User: What is the target?

Expert: It is a DUF4410 domain-containing protein from Maricaulis, possibly just one domain of it.

User: The binder is a 75-residue minibinder. Where does it sit?

Target: MLRTMTAILALGTLSTPSLADQPVAIGEIAYGPELVEHAEDFGERELDRLAGYLRDALERELADQLGDGGRVLNATILDAQPNRPTMEQMSGARALHHSSVSIGGADVEAQLVSADGEILETYSYGWRSWNIRDVVGHAQWTDARRTFSRFADQVSDSLDERANTGS

Starting binder: SKEELKEAVREYIEKMPLGDAAREAYEMFSARGYTVNEALDIIDDAIEEQKDPAIQIEWAMLEDLLDDEFERQAQ

Predicted starting complex, target first:
């Protein structure tokens, strides 16, 4: 095992160029503890909706690299805030809030994992709208969906860079 | 085209209650193979083109109803 640390450096240099060319599968989307706690308020059905948005954004941006049998991207939604009250929040509050808007967004992380289970890269991104005036026309999860799209772009750029450098 | 789709949604909103407009919009987007995210992105673009906050809010409510229709149809 102590020789493994020296061998890790050698294995790093001997890792075949095919690692960077292997397809990427998107794993099941996980939820962080902060998001799960907040889902007690905004509604647990929203978790599936948020996971669907993230998966769709990743599938669109990574379409050229998608496939089974290679690397896996395991993403976690750490937290999210809606721009407008969810149905669950509306049922627990007065109707006055249905036209209310708030700053929304999300926090996301992911790990790119090799077929052998080695973590190759870790990604993290969080974003929120800057100005309350900018969210007036936002639907319930618009800022979260924008965060997911930007995260997917970040992952896509990383995968392209890895392919170009053979890493 | 995306402009034609936005115009169709505008007509739905003008001619019927918002819930009915969302169902019509669902039928239109679904028949053309749009995913929920693609449809919502088109509505978001239309909202950003609006200057009147009251109209923006109305379209945001339509967007949420459309999202709900996609979910309901997916079961």
């Amino acid at each position: 095992m102590l020789r493994t640390m020296t061998a890790i450096l050698a294995l790093g240099t001997l890792s075949t160029p095919s690692l960077a060319d292997q397809p990427v599968a998107i794993g099941e989307i996980a939820y962080g503890p902060e998001l799960v706690e907040h889902a007690e308020d905004f509604g647990e059905r929203e978790l599936d909706r948020l996971a669907g948005y993230l998966r769709d954004a990743l599938e669109r941006e990574l379409a050229d690299q998608l496939g089974d049998g290679g690397r896996v991207l395991n993403a976690t939604i750490l937290d999210a805030q809606p721009n407008r009250p969810t149905m669950e929040q509306m049922s627990g509050a007065r109707a006055l809030h249905h036209s209310s808007v708030s700053i929304g967004g999300a926090d996301v992380e992911a790990q790119l994992v090799s077929a052998d289970g080695e973590i190759l890269e870790t990604y993290s991104y969080g974003w929120r709208s800057w100005n309350i005036r900018d969210v007036v026309g936002h639907a319930q999860w618009t800022d979260a969906r924008r965060t997911f799209s930007r995260f997917a772009d970040q992952v896509s750029d990383s995968l392209d860079e890895r392919a170009n450098t053979g890493s | 085209s995306k402009e034609e789709l936005k115009e169709a949604v505008r007509e739905y909103i003008e001619k019927m209650p918002l819930g009915d407009a969302a169902r019509e919009a669902y039928e239109m987007f679904s028949a053309r193979g749009y995913t929920v995210n693609e449809a919502l992105d088109i509505i978001d673009d239309a909202i950003e083109e609006q200057k009147d906050p009251a109209i923006q809010i109305e379209w945001a409510m339509l967007e949420d109803l459309l999202d709900d229709e996609f979910e309901r149809q997916a079961q």

Expert: Its third and fourth helices lie across a site made of target helices, including R45, R49, Y53, R60 and R145, and loops, including R84, H98 and G137 to Q140. All structures and changes in binding here are computed, not measured. Each trial makes substitutions in the template, the best binder so far.

User: What verdict would you give T35S/A60E for binding the target?

Expert: Unfavourable; predicted binding falls sharply. The binder's loop residue T35 grazes target D56, while A60, in helix 4, lightly touches target R84 and G137 to A139. The variant has no reliable pose. Glutamate may fit poorly against that loop, though T35S could also contribute.

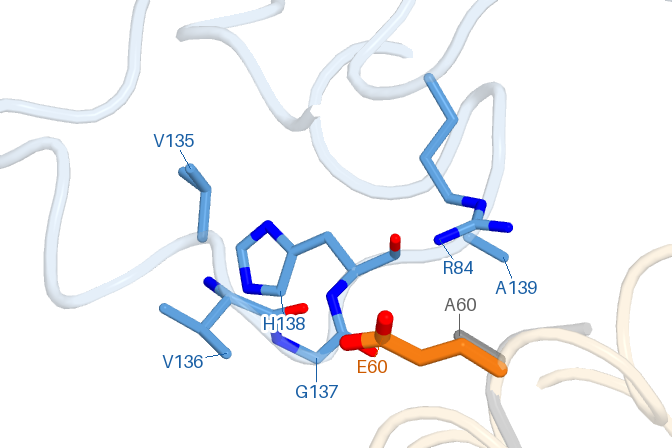
A60E overlaid on the template's pose near target R84 and G137 to A139, with the old side chain gray, the new one orange and target residues blue. In every panel, a dashed line is a polar contact in that particular model; the description keeps to bonds found in a majority of the models.

User: Classify the effect of N37E/M61L on binding.

Expert: Greatly decreased, in the prediction, with no dependable placement. Binder N37, in helix 3, rests against target Y53 and hydrogen-bonds to target D56; binder M61 only brushes target R84. Glutamate would put like charges together at D56, a plausible but unisolated cause.

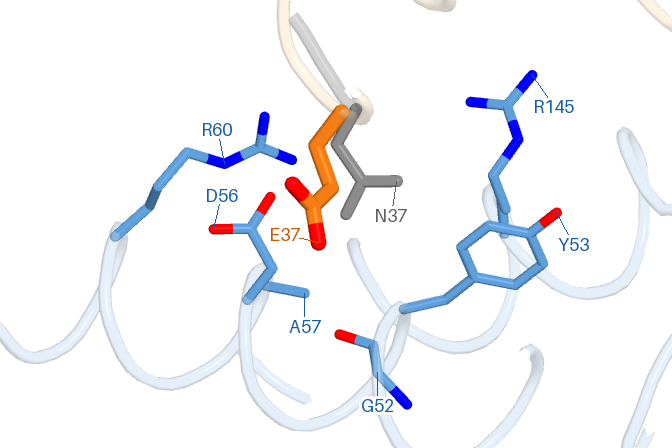
N37E overlaid on the template's pose near target Y53, D56 and R60.

User: Explain what E48H/D64N does to binding.

Expert: It is predicted to impair binding severely, leaving the pose uncertain. Binder E48 forms a salt bridge with target R146. Binder D64 lies against target A139 and Q140, hydrogen-bonding to the Q140 backbone. Both substitutions remove negative charge facing an arginine-rich surface, and either could matter.

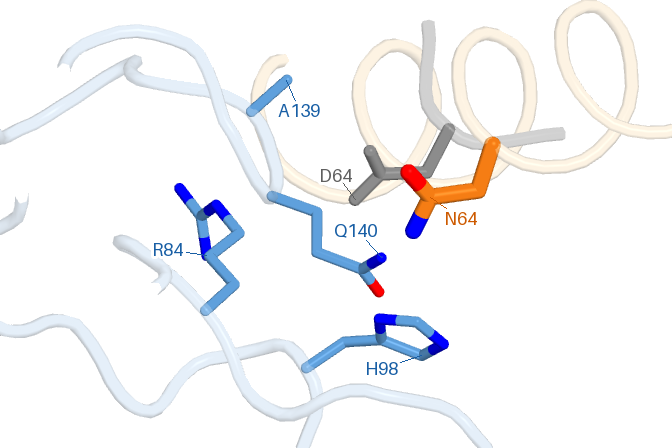
D64N with target R84, H98, A139 and Q140.

User: Should P53V/D68A be considered a gain-of-binding variant?

Expert: No, it loses much of its predicted binding and has no trustworthy pose. Binder P53, in helix 4, skims target V136, and binder D68 pairs with target R49. Alanine cannot make that salt bridge, while replacing proline might alter the helix.

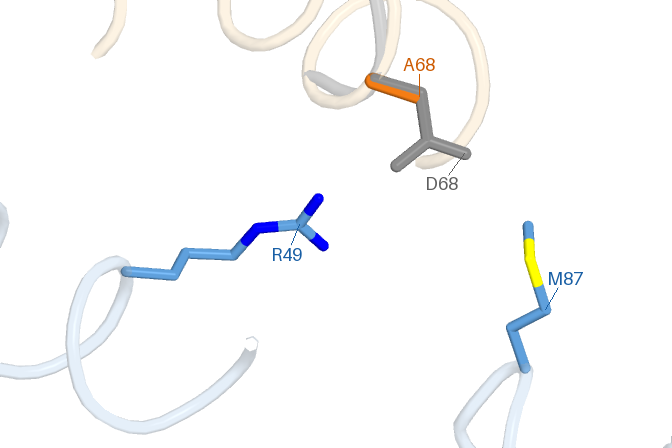
D68A overlaid on the template's pose near target R49 and M87.

User: I'm worried E38I/I47F might wreck binding. Should I be?

Expert: Yes, binding is predicted to worsen greatly. In helix 3, binder E38 just reaches target R60, and I47 sits against target G137. The variant cannot be placed reliably. Glycine lets a neighbour approach the backbone closely, so a phenyl ring may be too bulky there; losing E38's charge may also hurt.

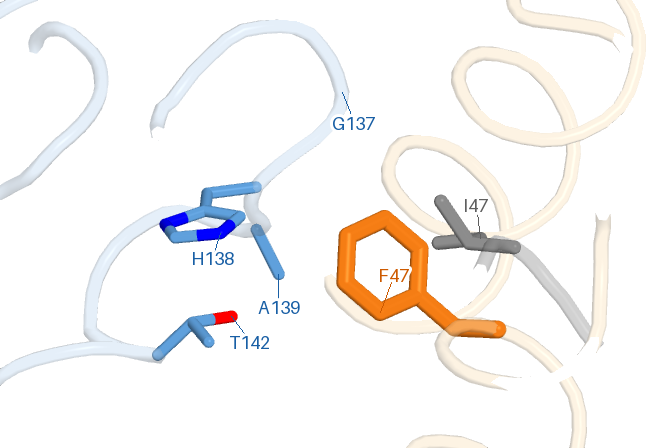
I47F with target G137, H138, A139 and T142.

User: What verdict would you give D68Y/E71Q?

Expert: Neutral; predicted binding is about flat, so the template stays. Binder D68 gives up its salt bridge to target R49, and E71 its bridges to target R45 and R49. Instead, Y68 leans on target R49 and M87 and hydrogen-bonds to Q140, while Q71 touches and hydrogen-bonds to R49. Binder D67 loses its packing against R49. The new contacts seem to offset the losses.

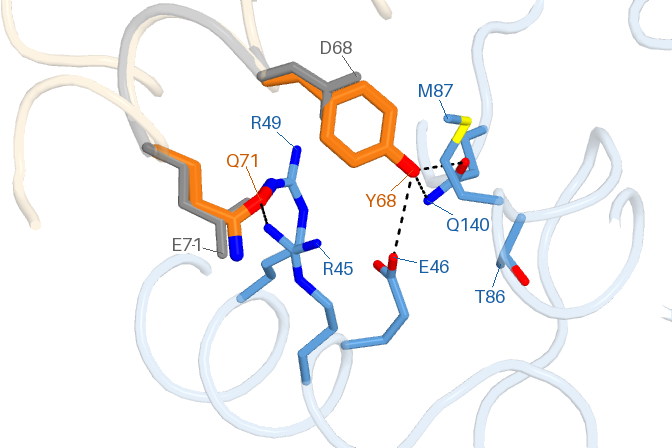
D68Y/E71Q with target R45, R49, M87 and Q140.

User: How would you classify D44Y/P53W?

Expert: Predicted binding is strongly decreased, and the pose is unresolved. Binder D44 shares target R145 with two other binder acids, D41 and E63. Tyrosine would disrupt that cluster of salt bridges, while tryptophan adds bulk where binder P53 hardly meets target V136.

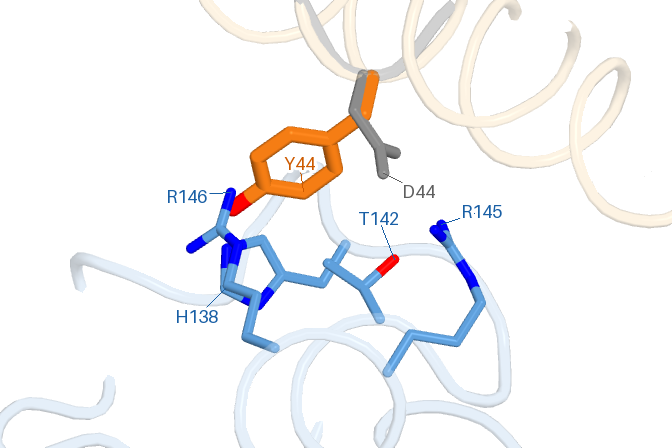
D44Y overlaid on the template's pose near target T142, R145 and R146.

User: Explain what I57E/A60V does to binding.

Expert: It enhances predicted binding and becomes the template. In helix 4, position 57 trades hydrophobic contact with target V136 for a salt bridge to target R84. Binder V60 nestles against target R84, G137 and A139, which alanine scarcely reached. Binder D64 also gains a hydrogen bond to target H98. Charge pairing and a snugger fit may both help.

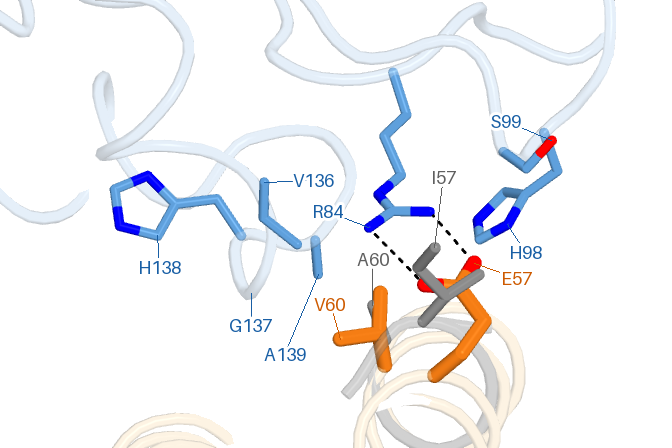
I57E/A60V with target R84, H98, V136, G137 and A139.

User: Is D44Y/I47Y a gain-of-binding variant?

Expert: No, the predicted loss is large, with no credible pose. Binder D44 again gives up its bridge to target R145, and an aromatic ring again replaces binder I47 beside target G137. Both ideas recur in poor variants, but neither appears alone.

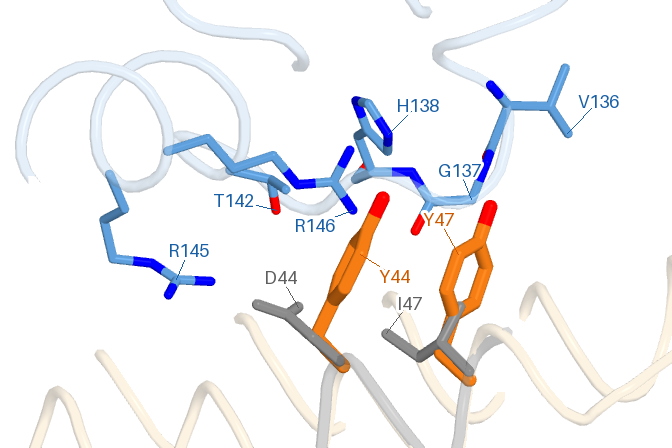
D44Y/I47Y overlaid on the template's pose near target G137, H138 and R145.

User: Should I worry that E48Q/D68R might wreck binding?

Expert: No, it seems to leave predicted binding alone, and the template stays. Binder Q48 loses the bridge to target R146 and only grazes G137. Binder R68 contacts target M87 but brings positive charge near its former partner, R49. Binder E38 gains packing on target R60, and binder E71 replaces D67 in packing against R49. Neither lost bridge appears essential.

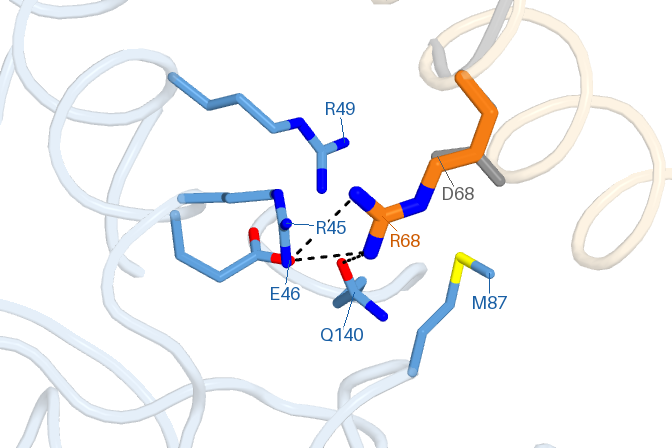
D68R with target R45, R49, M87 and Q140.

User: What is your verdict on L40W/E71D?

Expert: Unfavourable; modelled binding drops steeply, and no pose is convincing. Binder L40 lies against target R145, where tryptophan may crowd the salt bridges. At binder position 71, aspartate keeps the charge but has less reach toward target R45 and R49.

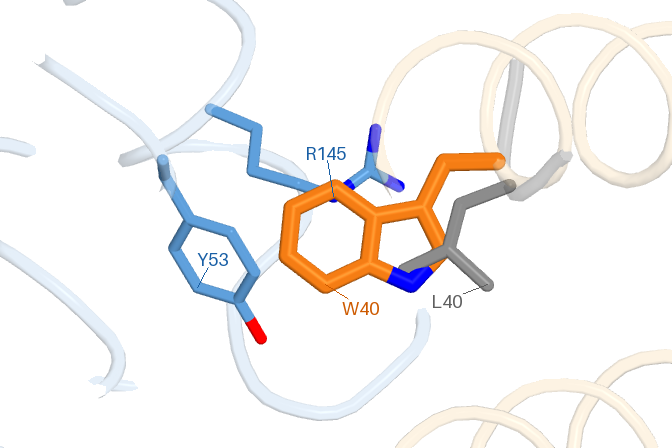
L40W overlaid on the template's pose near target Y53 and R145.

User: Classify the effect of E48R/E71F.

Expert: Increased, by prediction, and both substitutions enter the template. Binder F71 exchanges two salt bridges for packing against target D48 and R49; aromatic rings can lie favourably along arginine side chains. Binder E38 gains contact with target R60. Binder R48 puts like charge near target R146, so the phenylalanine is the likelier source of improvement, though it is not isolated.

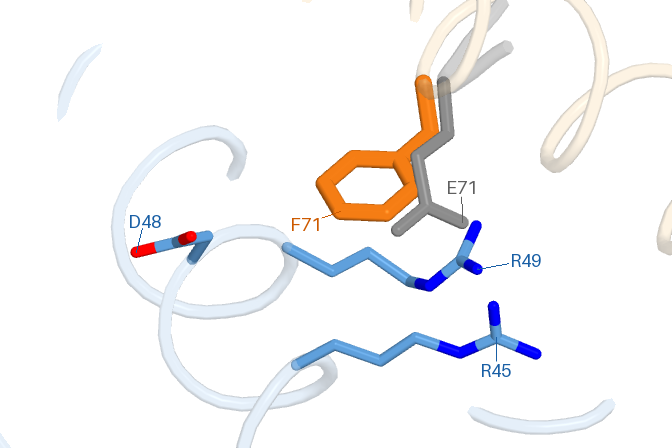
E71F with target R45, D48 and R49.

User: What does R48I/D68E do to binding?

Expert: It enhances computed binding, giving a new template. Binder I48 makes no steady target contact, but removes the like charge near target R146. Binder E68, one carbon longer than aspartate, bridges to both target R45 and R49 instead of R49 alone. Relieved repulsion and extra reach could each contribute.

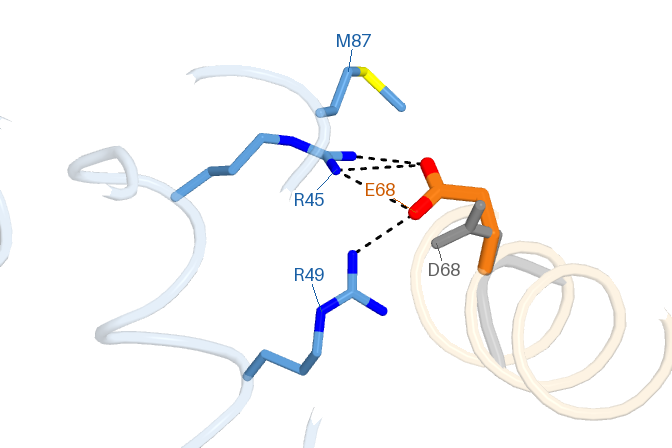
D68E with target R45, R49 and M87.

User: Should D64E/E68D count as gaining binding?

Expert: No, it loses predicted binding, and the template stays. Binder E64 keeps the contacts with target H98, A139 and Q140 and adds packing against H98, while binder M61 loses its own H98 contact. Binder D68 reaches target R49 but no longer R45. That fits the longer acid being preferable at 68, although D64E may share the cost.

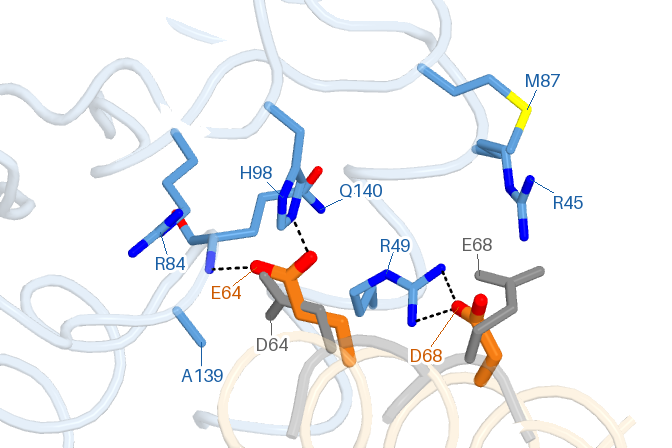
D64E/E68D with target R45, R49, H98, A139 and Q140.

User: I'm worried about T35S/V60D. Should I be?

Expert: Yes, predicted binding is far worse, without a reliable pose. Aspartate would put a charge where binder V60 fits against target R84, G137 and A139. Both acids tried here fare badly, suggesting a nonpolar preference. However, both come with T35S, next to target D56, so that substitution remains a suspect.

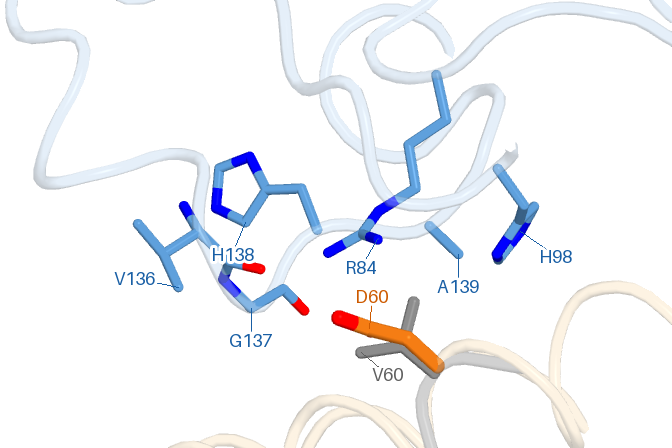
V60D overlaid on the template's pose near target R84, G137 and A139.

User: What verdict would you give L40A/Q56K?

Expert: Unfavourable; expected binding goes far down, and the placement is uncertain. Alanine would shrink binder L40's contact with target R145. Binder Q56 only brushes target V136 and G137, and lysine adds positive charge near an already basic site. With L40W, this hints that position 40 needs a medium-sized side chain.

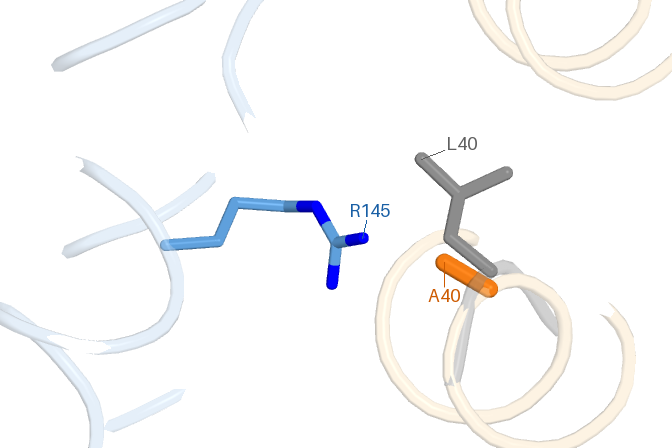
L40A overlaid on the template's pose near target R145.

User: Classify the effect of E57R/F71M.

Expert: Sharply decreased, in the prediction, with no dependable pose. Arginine would turn binder E57's salt bridge with target R84 into repulsion. Methionine removes the flat ring that binder F71 now lays against target R45, D48 and R49. Their separate effects are unknown.

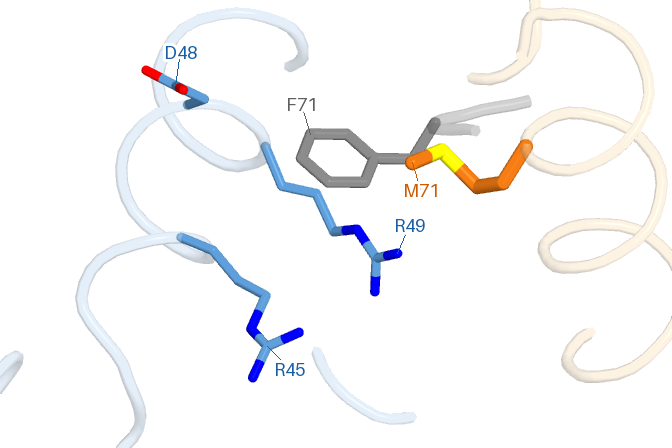
F71M with target R45, D48 and R49.

User: Which design is best overall?

Expert: The template carrying E48I/I57E/A60V/D68E/E71F relative to the start. It is predicted to bind far better than the starting binder, with a confidently modelled interface.

Its sequence: SKEELKEAVREYIEKMPLGDAAREAYEMFSARGYTVNEALDIIDDAIIEQKDPAIQEEWVMLEDLLDEEFFRQAQ

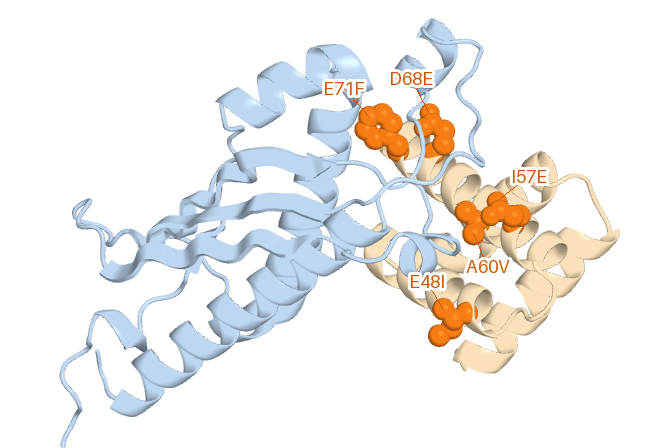
The whole final complex, with the target pale blue, the binder pale orange and side chains that differ from the start as orange spheres.

User: What does this target want from a binder?

Expert: The predictions favour acids placed to meet its arginines. Binder D41, D44 and E63 surround target R145; binder E38 and D41 meet target R60; binder E57 pairs with target R84; and binder D67 and E68 engage target R49, with E68 also reaching R45. Binder N37 hydrogen-bonds to the backbone of target Y53, and binder D64 to target H98 and the Q140 backbone.

They also favour well-sized nonpolar side chains: binder L40 against target R145, I47 and V60 against the target's G137 loop, and the aromatic F71 against target R45, D48 and R49. Binder position 48 needs no salt bridge, and 68 tolerates tyrosine or arginine, although the best design has glutamate.

Since substitutions come in pairs, the cautions are inferences. On the binder, the predictions argue against aromatic bulk at 40, 44 and 47, alanine at 40 or 68, acids at 37 or 60, and positive charge at 56 or 57.